The binder covers a surface of ribosome maturation factor RimP from an Ignavibacteria bacterium that is made up of an exposed strand edge, the helix beside it and the tail of the chain. All structures and binding outcomes here are computed by a model, and none is measured in an experiment.

Target sequence: MGCETHFFFAEMENQLNKLIFGFLGEKGYGIIDMIERGERGTKVVEIFVDNEEGLMLDELAKLNRDLNRMIDDNFPVNDISKLVISSPGAERPFKYIWQLKKHLGRILEIEFENGEKTEGKLLEADEESNGILMIEVVNKNSPKISTGEIRAVNFGDIKEVKVKISFSK

Starting binder, a 77-residue minibinder: MKEEVKVYYFFKIEAVRDPKGGRRRIVLDLEYNDENGNEQFRLEIYYDEDGELVILGEAPTEEAREILERVIEIYLE

Predicted structure:
């Protein structure tokens, strides 16, 4: 039992992660988070993914099937008992500006690093400039008055941003 | 830009791996939002010992049921 055995197992885990990241990236999915946890001597791998166009459940089924196959083909001796591919969920704050592109026209809730909080209708999200444009929302139940002005915001100034959940009538 | 009446799905596809490397079981966890708030539903799909397709649970909407049928065709081919 030597250092070479421990290095070999660590290298296999690194290669597995590279396989996952490479495959999902080639298919146009960004990894929002990846969680591994132990379960009865095996491991559960959960991958939260997103894309610019909008996630489709049948596409994720293909990803899960193909990734399982690729793992078995490249690492036939592995300890993964469950492979989970998940969407990030409606309440999860956005991690990357590209996630916003599919939410044009939606109301965003934004907290800035300086503590300011605002809501605005998303008009544009641009990765190159790292900027978004929005129309600040007038709140009829507040003494505050807003003109509905277009506001440019740098994504780097944002502490937390998420879609305000709304329901069409 | 028209605003549709939509169910926003949070979804997860879990593949339970057979220790012998055989047929897998999948679990679909669906979460959606509508006028009544946030709702969740769980579906479990697998082939039993006789090779028959088993579906546990019911899809919450006709749209979800159509998606489930496509998932079955894709994943369990």
């Amino acid at each position: 039992m030597g250092c070479e055995t421990h290095f070999f197992f660590a290298e296999m885990e690194n290669q597995l992660n590279k396989l996952i990241f490479g495959f999902l990236g080639e298919k146009g999915y960004g990894i929002i988070d990846m969680i591994e946890r132990g379960e009865r001597g095996t491991k559960v791998v959960e991958i939260f993914v997103d894309n610019e166009e909008g996630l489709m459940l049948d596409e994720l089924a293909k990803l899960n099937r193909d990734l399982n196959r690729m793992i078995d083909d490249n690492f036939p001796v592995n300890d993964i008992s469950k492979l989970v591919i998940s969407s990030p969920g409606a309440e999860r704050p956005f991690k990357y500006i590209w996630q916003l592109k599919k939410h044009l026209g939606r109301i965003l809730e934004i907290e800035f690093e300086n503590g300011e909080k605002t809501e605005g209708k998303l008009l544009e999200a641009d990765e190159e400039s790292n900027g978004i444009l929005m129309i600040e929302v007038v709140n009829k139940n507040s003494p505050k008055i807003s003109t509905g002005e277009i506001r440019a915001v740098n994504f780097g100034d944002i502490k937390e941003v998420k879609v305000k959940i709304s329901f069409s009538k | 830009m028209k605003e549709e009446v939509k169910v926003y799905y949070f979804f997860k596809i879990e593949a339970v791996r057979d220790p012998k490397g055989g047929r897998r079981r999948i679990v679909l966890d669906l979460e959606y939002n509508d006028e009544n708030g946030n709702e969740q539903f769980r579906l479990e799909i697998y082939y039993d010992e006789d090779g028959e397709l088993v579906i546990l649970g019911e899809a919450p909407t006709e749209e979800a049921r159509e998606i489930l049928e496509r998932v079955i065709e894709i994943y369990l081919e």

Each mutant is made from the incumbent, the best design so far, and compared with it. Its edits arrive together, so reasons for an outcome are inferences.

## Mutant 1

Problem: Binder F10, in the first strand, lies against target S87, P88 and G89. Binder R24 bonds to target N68 and D72, and helix residue I74 touches target D58, A61, K62 and R65. What does F10V/R24L/I74Y do?

Solution: Predicted affinity decreases, and the starting design stays. The model cannot place this mutant reliably, so its contacts are unknown. Lost polar bonds or crowding by tyrosine could contribute.

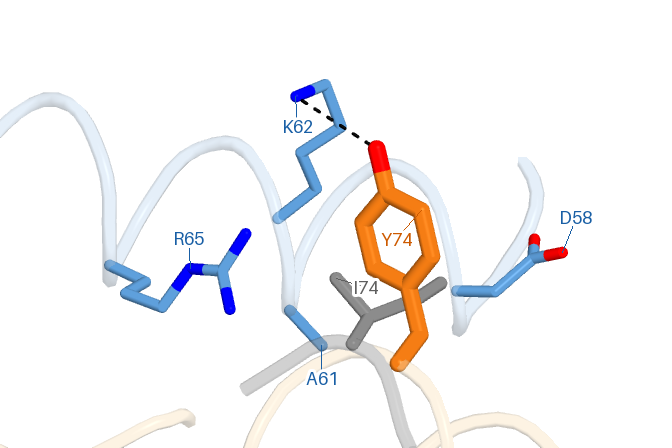
I74Y is shown with target D58, A61, K62 and R65, with the old side chain gray, the new one orange and target residues blue. Here and below, any dashes link polar atoms that lie close in one sampled model; only those that persist from model to model count as bonds in the text.

## Mutant 2

Problem: Binder V5 touches target S168, E14 forms a salt bridge with target K82, and A15 pairs its backbone with target L83. How does V5K/E14K/A15L compare?

Solution: Predicted affinity is about the same, so the incumbent stays. K5 only grazes the target, and K14 puts a like charge beside target K82. L15 keeps the backbone bond and reaches target N68, which may offset the repulsion.

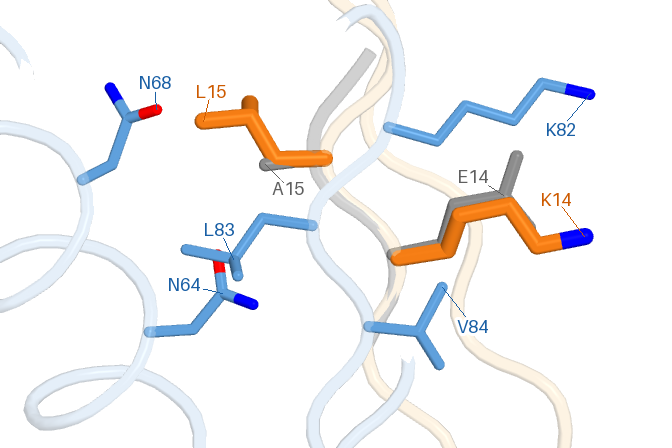
A15L and E14K are shown with target N64, N68, K82, L83 and V84.

## Mutant 3

Problem: On the binder's strands, I13 meets target L57, L60, A61 and N64, and N33 touches target F167. Helix residue Y75 hydrogen-bonds to target N64 and leans on R65. What follows from I13V/N33L/Y75V?

Solution: The modelled interaction gets much stronger, and this mutant becomes the incumbent. V13 gives up target L57 but keeps its backbone bonds, while L33 finds nonpolar partners in target I165 and F167. V75 leaves the interface, and the binder's G22 and R23 now reach the target helix. Smaller side chains may let that loop settle closer.

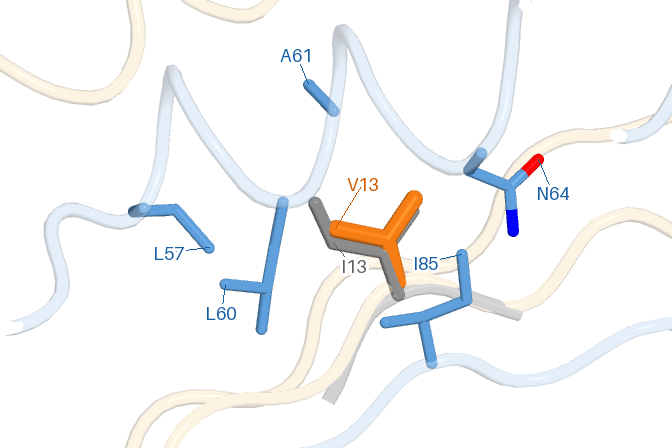
I13V is shown with target L57, L60, A61, N64 and I85.

## Mutant 4

Problem: Binder F11, in the first strand, nestles among target L55, M56, L57, L60 and S87. Binder V16 touches target K82, and helix residue I67 touches target L57. What is the effect of F11L/V16E/I67G?

Solution: Predicted affinity is far lower, and the mutant is dropped. No dependable bound structure emerges. Leucine and glycine probably cover the nonpolar patch around target L57 poorly, and glycine may also loosen the binder's helix.

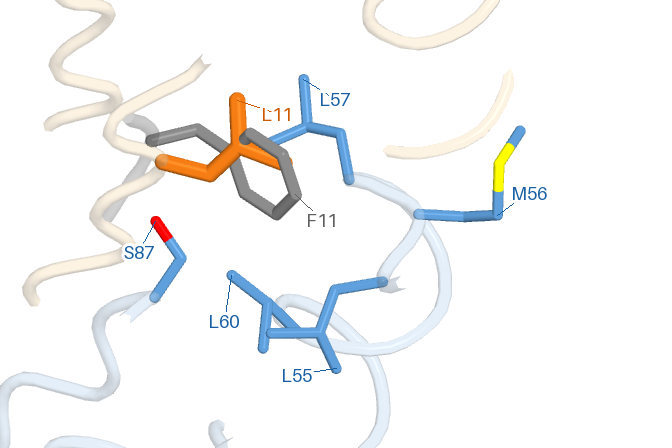
F11L is shown with target L55, M56, L57, L60 and S87.

## Mutant 5

Problem: Binder loop residues N36 and E49 make no lasting contact with the target, while helix residue V71 rests against target L57 and D58. How does N36F/E49D/V71A fare?

Solution: These edits are expected to enhance affinity, and all are carried forward. F36 and D49 remain off the interface, and A71 keeps target L57. A smaller side chain may ease the fit between the helices, but the contacts do not clearly explain the gain.

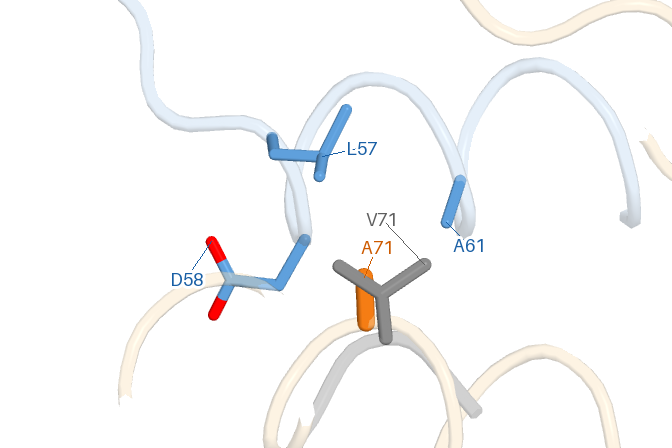
V71A is shown with target L57, D58 and A61.

## Mutant 6

Problem: Binder F11 covers target L55, M56, L57 and L60. Loop residue E3 has no regular partner, and helix residue L68 just brushes target L57. What happens with E3Q/F11H/L68I?

Solution: Predicted affinity decreases sharply, leaving the incumbent in place. Q3 and I68 behave like the residues they replace. H11 keeps the backbone bonds to target S87 but loses L55, suggesting that a smaller, polar ring suits this greasy patch poorly.

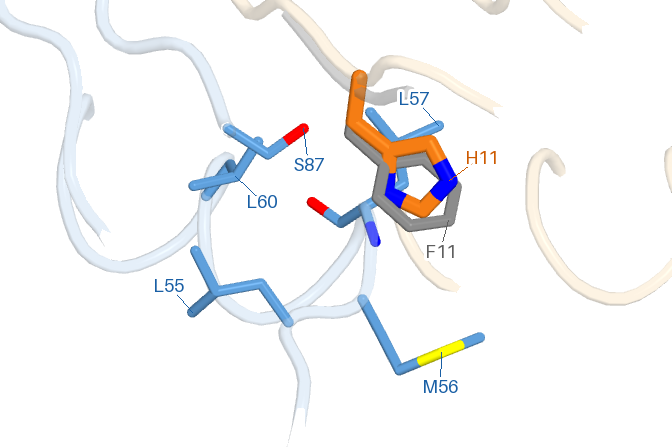
F11H is shown with target L55, M56, L57, L60 and S87.

## Mutant 7

Problem: Binder E3 lies clear of the target, I67 touches target L57, and the terminal E77 forms a salt bridge with target R65. What does E3K/I67Y/E77K bring?

Solution: The modelled interaction gets much weaker, and the edits are discarded. K3 reaches target K169, Y67 trades target L57 for M56, and K77 only skims target R65 and R69. Replacing an attractive charge pair with like charges is a plausible cost, as is losing cover on L57.

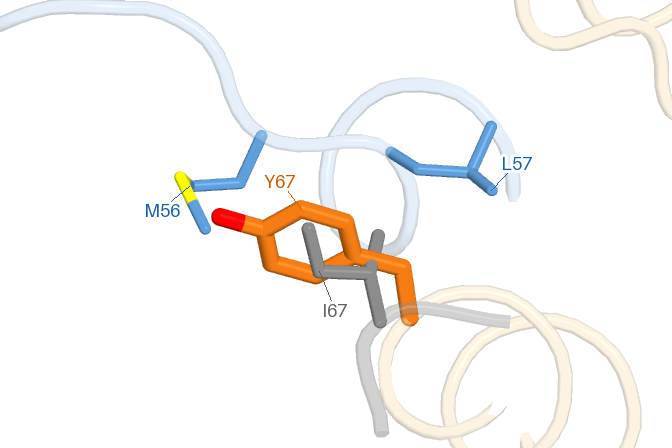
I67Y is shown with target M56 and L57.

## Mutant 8

Problem: Binder loop residue K6 sits near the like charge of target R106. On the binder's strands, Y8 lies against target V163 and I165, and L28 grazes target L57. How does K6I/Y8G/L28I compare?

Solution: Predicted affinity is much lower, so the incumbent holds. I6 removes the repulsion and I28 meets target L57, but G8 merely brushes target A90. Glycine probably costs both the grip on the target's tail and some strand rigidity.

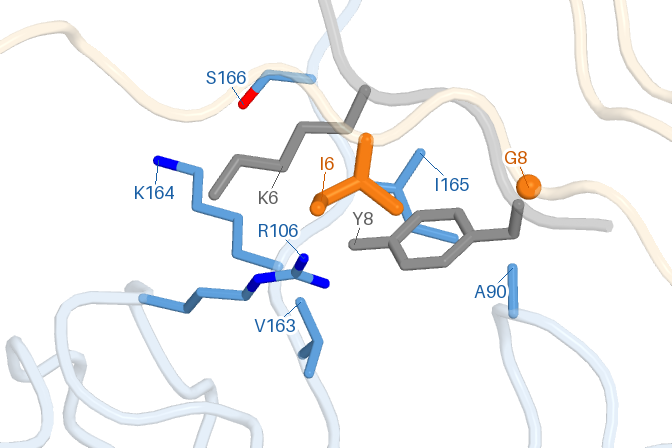
Y8G and K6I are shown with target A90, R106, V163 and I165, with the old binder laid onto the new pose.

## Mutant 9

Problem: Binder K2 skims target K169, K6 is close to target R106, and A15 bonds through its backbone to target L83. What comes of K2Y/K6S/A15M?

Solution: This set is expected to reduce affinity greatly and is not kept. Y2 has no partner, S6 grazes target F167, and M15 reaches target N68. The binder's G22 loses its bond to target D72, and R23 loses target R65. Methionine may displace that loop, although the leucine mutant tolerated bulk at position 15.

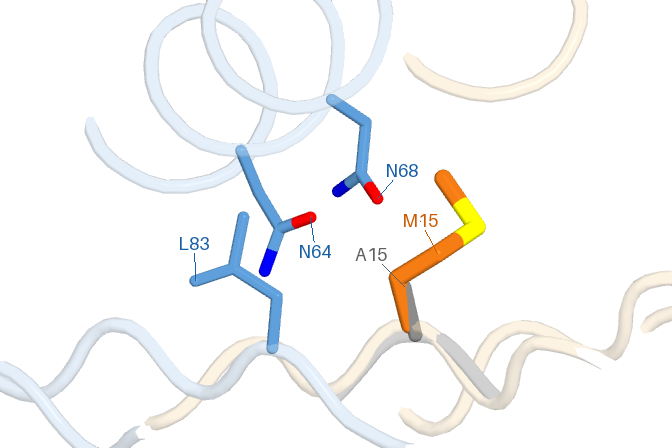
A15M is shown with target N64, N68 and L83.

## Mutant 10

Problem: Binder F11 sits among target L55, M56, L57 and L60, while strand residues R24 and L43 have no persistent target contacts in the incumbent. What does F11Y/R24K/L43V do?

Solution: Predicted affinity increases, making this the new incumbent. Y11 keeps target L55, M56 and L57 and the backbone bonds to S87, while K24 and V43 stay off the interface. Binder Y8 gains contact with target F167 and a hydrogen bond to the S166 backbone. Tyrosine preserves a large aromatic ring, and the firmer hold on the tail may explain the gain.

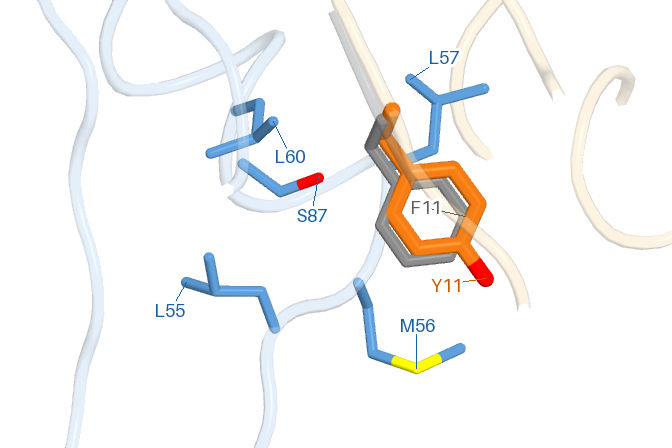
F11Y is shown with target L55, M56, L57, L60 and S87.

## Mutant 11

Problem: Binder K2 is free of the target, K12 lies over target V84, and A15 pairs with the backbone of target L83. How does K2F/K12L/A15S fare?

Solution: The modelled interaction gets weaker, and the incumbent remains. F2 finds no partner, L12 adds target S86, and S15 hydrogen-bonds to target N64, N68 and L83. However, binder Y8 loses target I165, S166 and F167, which may outweigh the new bonds.

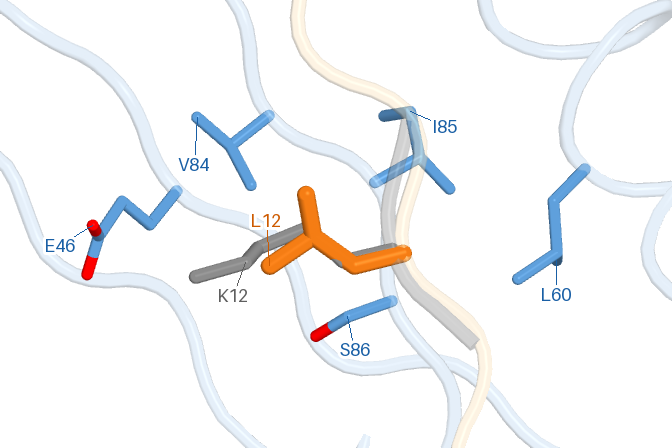
K12L is shown with target E46, V84, I85 and S86.

## Mutant 12

Problem: Binder N38 and Q40, in the third strand, do not engage the target, and E77 pairs with target R65. What is the effect of N38E/Q40L/E77Q?

Solution: Predicted affinity decreases steeply, so none of these is retained. E38 and L40 stay out of contact, and neutral Q77 only brushes target R65. As with E77K, the lost salt bridge is a likely cost. Binder Y8 also slips off target S166 and F167.

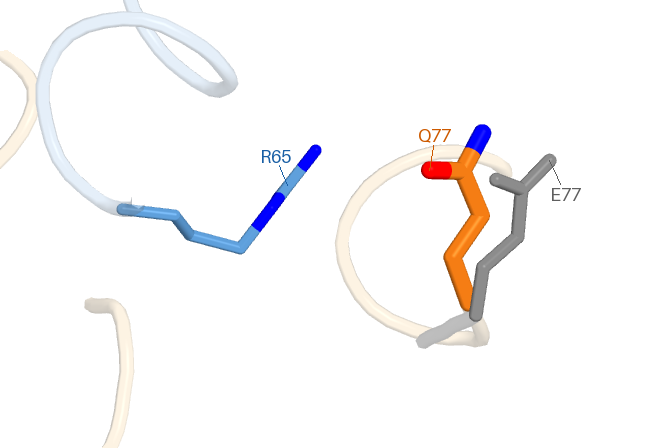
E77Q is shown with target R65, with the old binder laid onto the new pose.

## Mutant 13

Problem: Binder F10 rests on target G89 and A90, A15 pairs with target L83, and loop residue E35 touches target F167. What follows from F10Q/A15G/E35D?

Solution: Predicted affinity is far lower, and the mutant is set aside. The binder shifts, with Q10 against target P88 and G89 and D35 in a salt bridge with target R106. G15 keeps its backbone bond, but binder Y8 loses target I165, S166 and F167. The new charge pair apparently cannot make up for that loss.

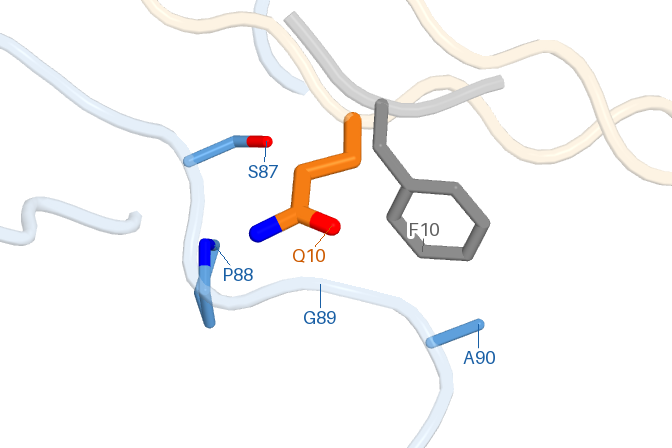
F10Q is shown with target S87, P88, G89 and A90.

## Mutant 14

Problem: Binder Y11 covers target L55, M56 and L57. Loop residue R23 bonds to target N64 and lies along R65 and N68, while helix residue R70 skims target M56 and D58. What happens with Y11T/R23H/R70Y?

Solution: The modelled interaction gets far weaker, and the incumbent is unchanged. The binder's placement is too uncertain to assign contacts. Threonine is probably too small for the nonpolar patch, and histidine lacks arginine's reach.

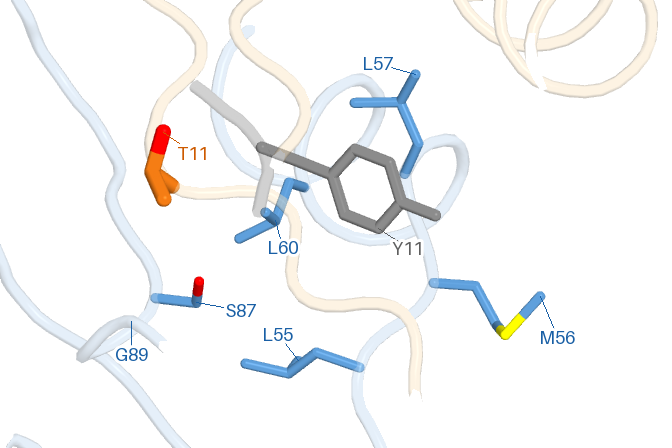
Y11T is shown with target L55, M56, L57, L60 and S87.

## Mutant 15

Problem: Binder K6 now touches target F167, R23 engages target N64, R65 and N68, and strand residue I26 grazes target N64. How does K6I/R23K/I26L compare?

Solution: The edits are expected to reduce affinity and are left behind. I6 pairs with the backbone of target F167 and touches S168 and K169, while L26 changes little. K23 loses its hold, and the binder's G22 and E77 lose their bonds to target D72 and R65. Arginine's broad bonding group may help anchor this region.

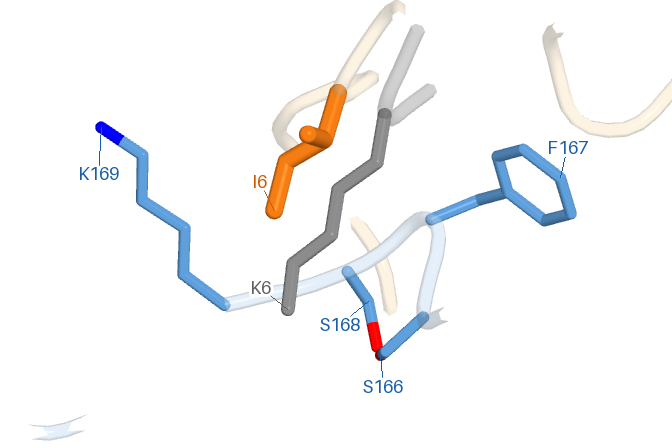
K6I is shown with target S166, F167, S168 and K169.

## Mutant 16

Problem: Binder K6 touches target F167, G22 bonds through its backbone to target D72, and A71 sits against target L57 and D58. What does K6R/G22D/A71F bring?

Solution: Predicted affinity is much lower, so the incumbent stands. R6 meets the like charge of target R106, and D22 loses target D72, which an acid would tend to repel. F71 touches target L57 and A61, but its bulk may disturb binder Y11, which loses target L55 and M56.

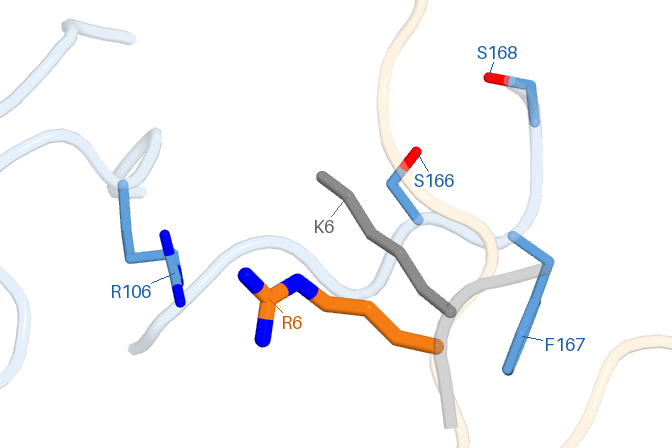
K6R is shown with target R106, S166, F167 and S168.

## What the target wants

The best design is mutant 10, which carries I13V/N33L/Y75V, N36F/E49D/V71A and F11Y/R24K/L43V. Its predicted affinity is far higher than the starting design's, and its interface is modelled with confidence.

Final sequence: MKEEVKVYYFYKVEAVRDPKGGRKRIVLDLEYLDEFGNEQFRVEIYYDDDGELVILGEAPTEEAREILERAIEIVLE

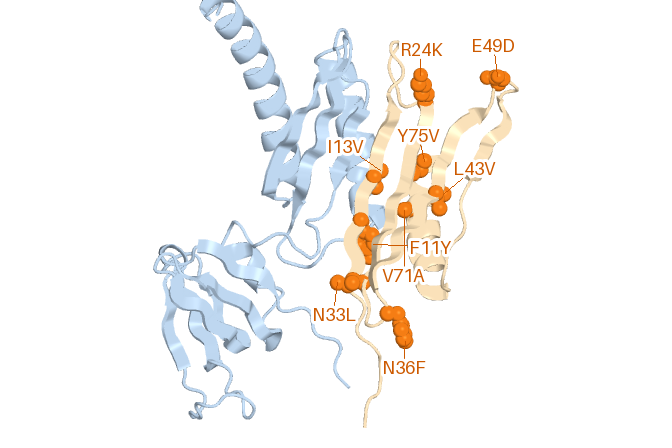
The final complex is shown with the target pale blue, the binder pale orange and side chains that differ from the start as orange spheres.

The predictions favor a binder strand that pairs with the target's strand edge, joining binder positions 11, 13, 15 and 17 to target S87, I85, L83 and S81. Position 11 does best with a large aromatic ring beside target L55, M56 and L57. Compact nonpolar residues suit binder positions 13, 15, 71 and 75, with isoleucine at 67 covering target L57.

Along the target helix, the favored binder keeps R17 for target N68 and D72, G22 for D72, R23 for N64 and E77 for R65. At the other end, binder Y8 and L33 hold the target's tail around I165 and F167, and F10 covers target G89 and A90.

The predictions argue against smaller side chains at binder position 11, glycine in place of Y8 or I67, bulky rings at 67 or 71, and removing the acid at 77. Extra contacts tend not to pay when these anchors slip. Because no edit is tested alone, each preference remains an inference.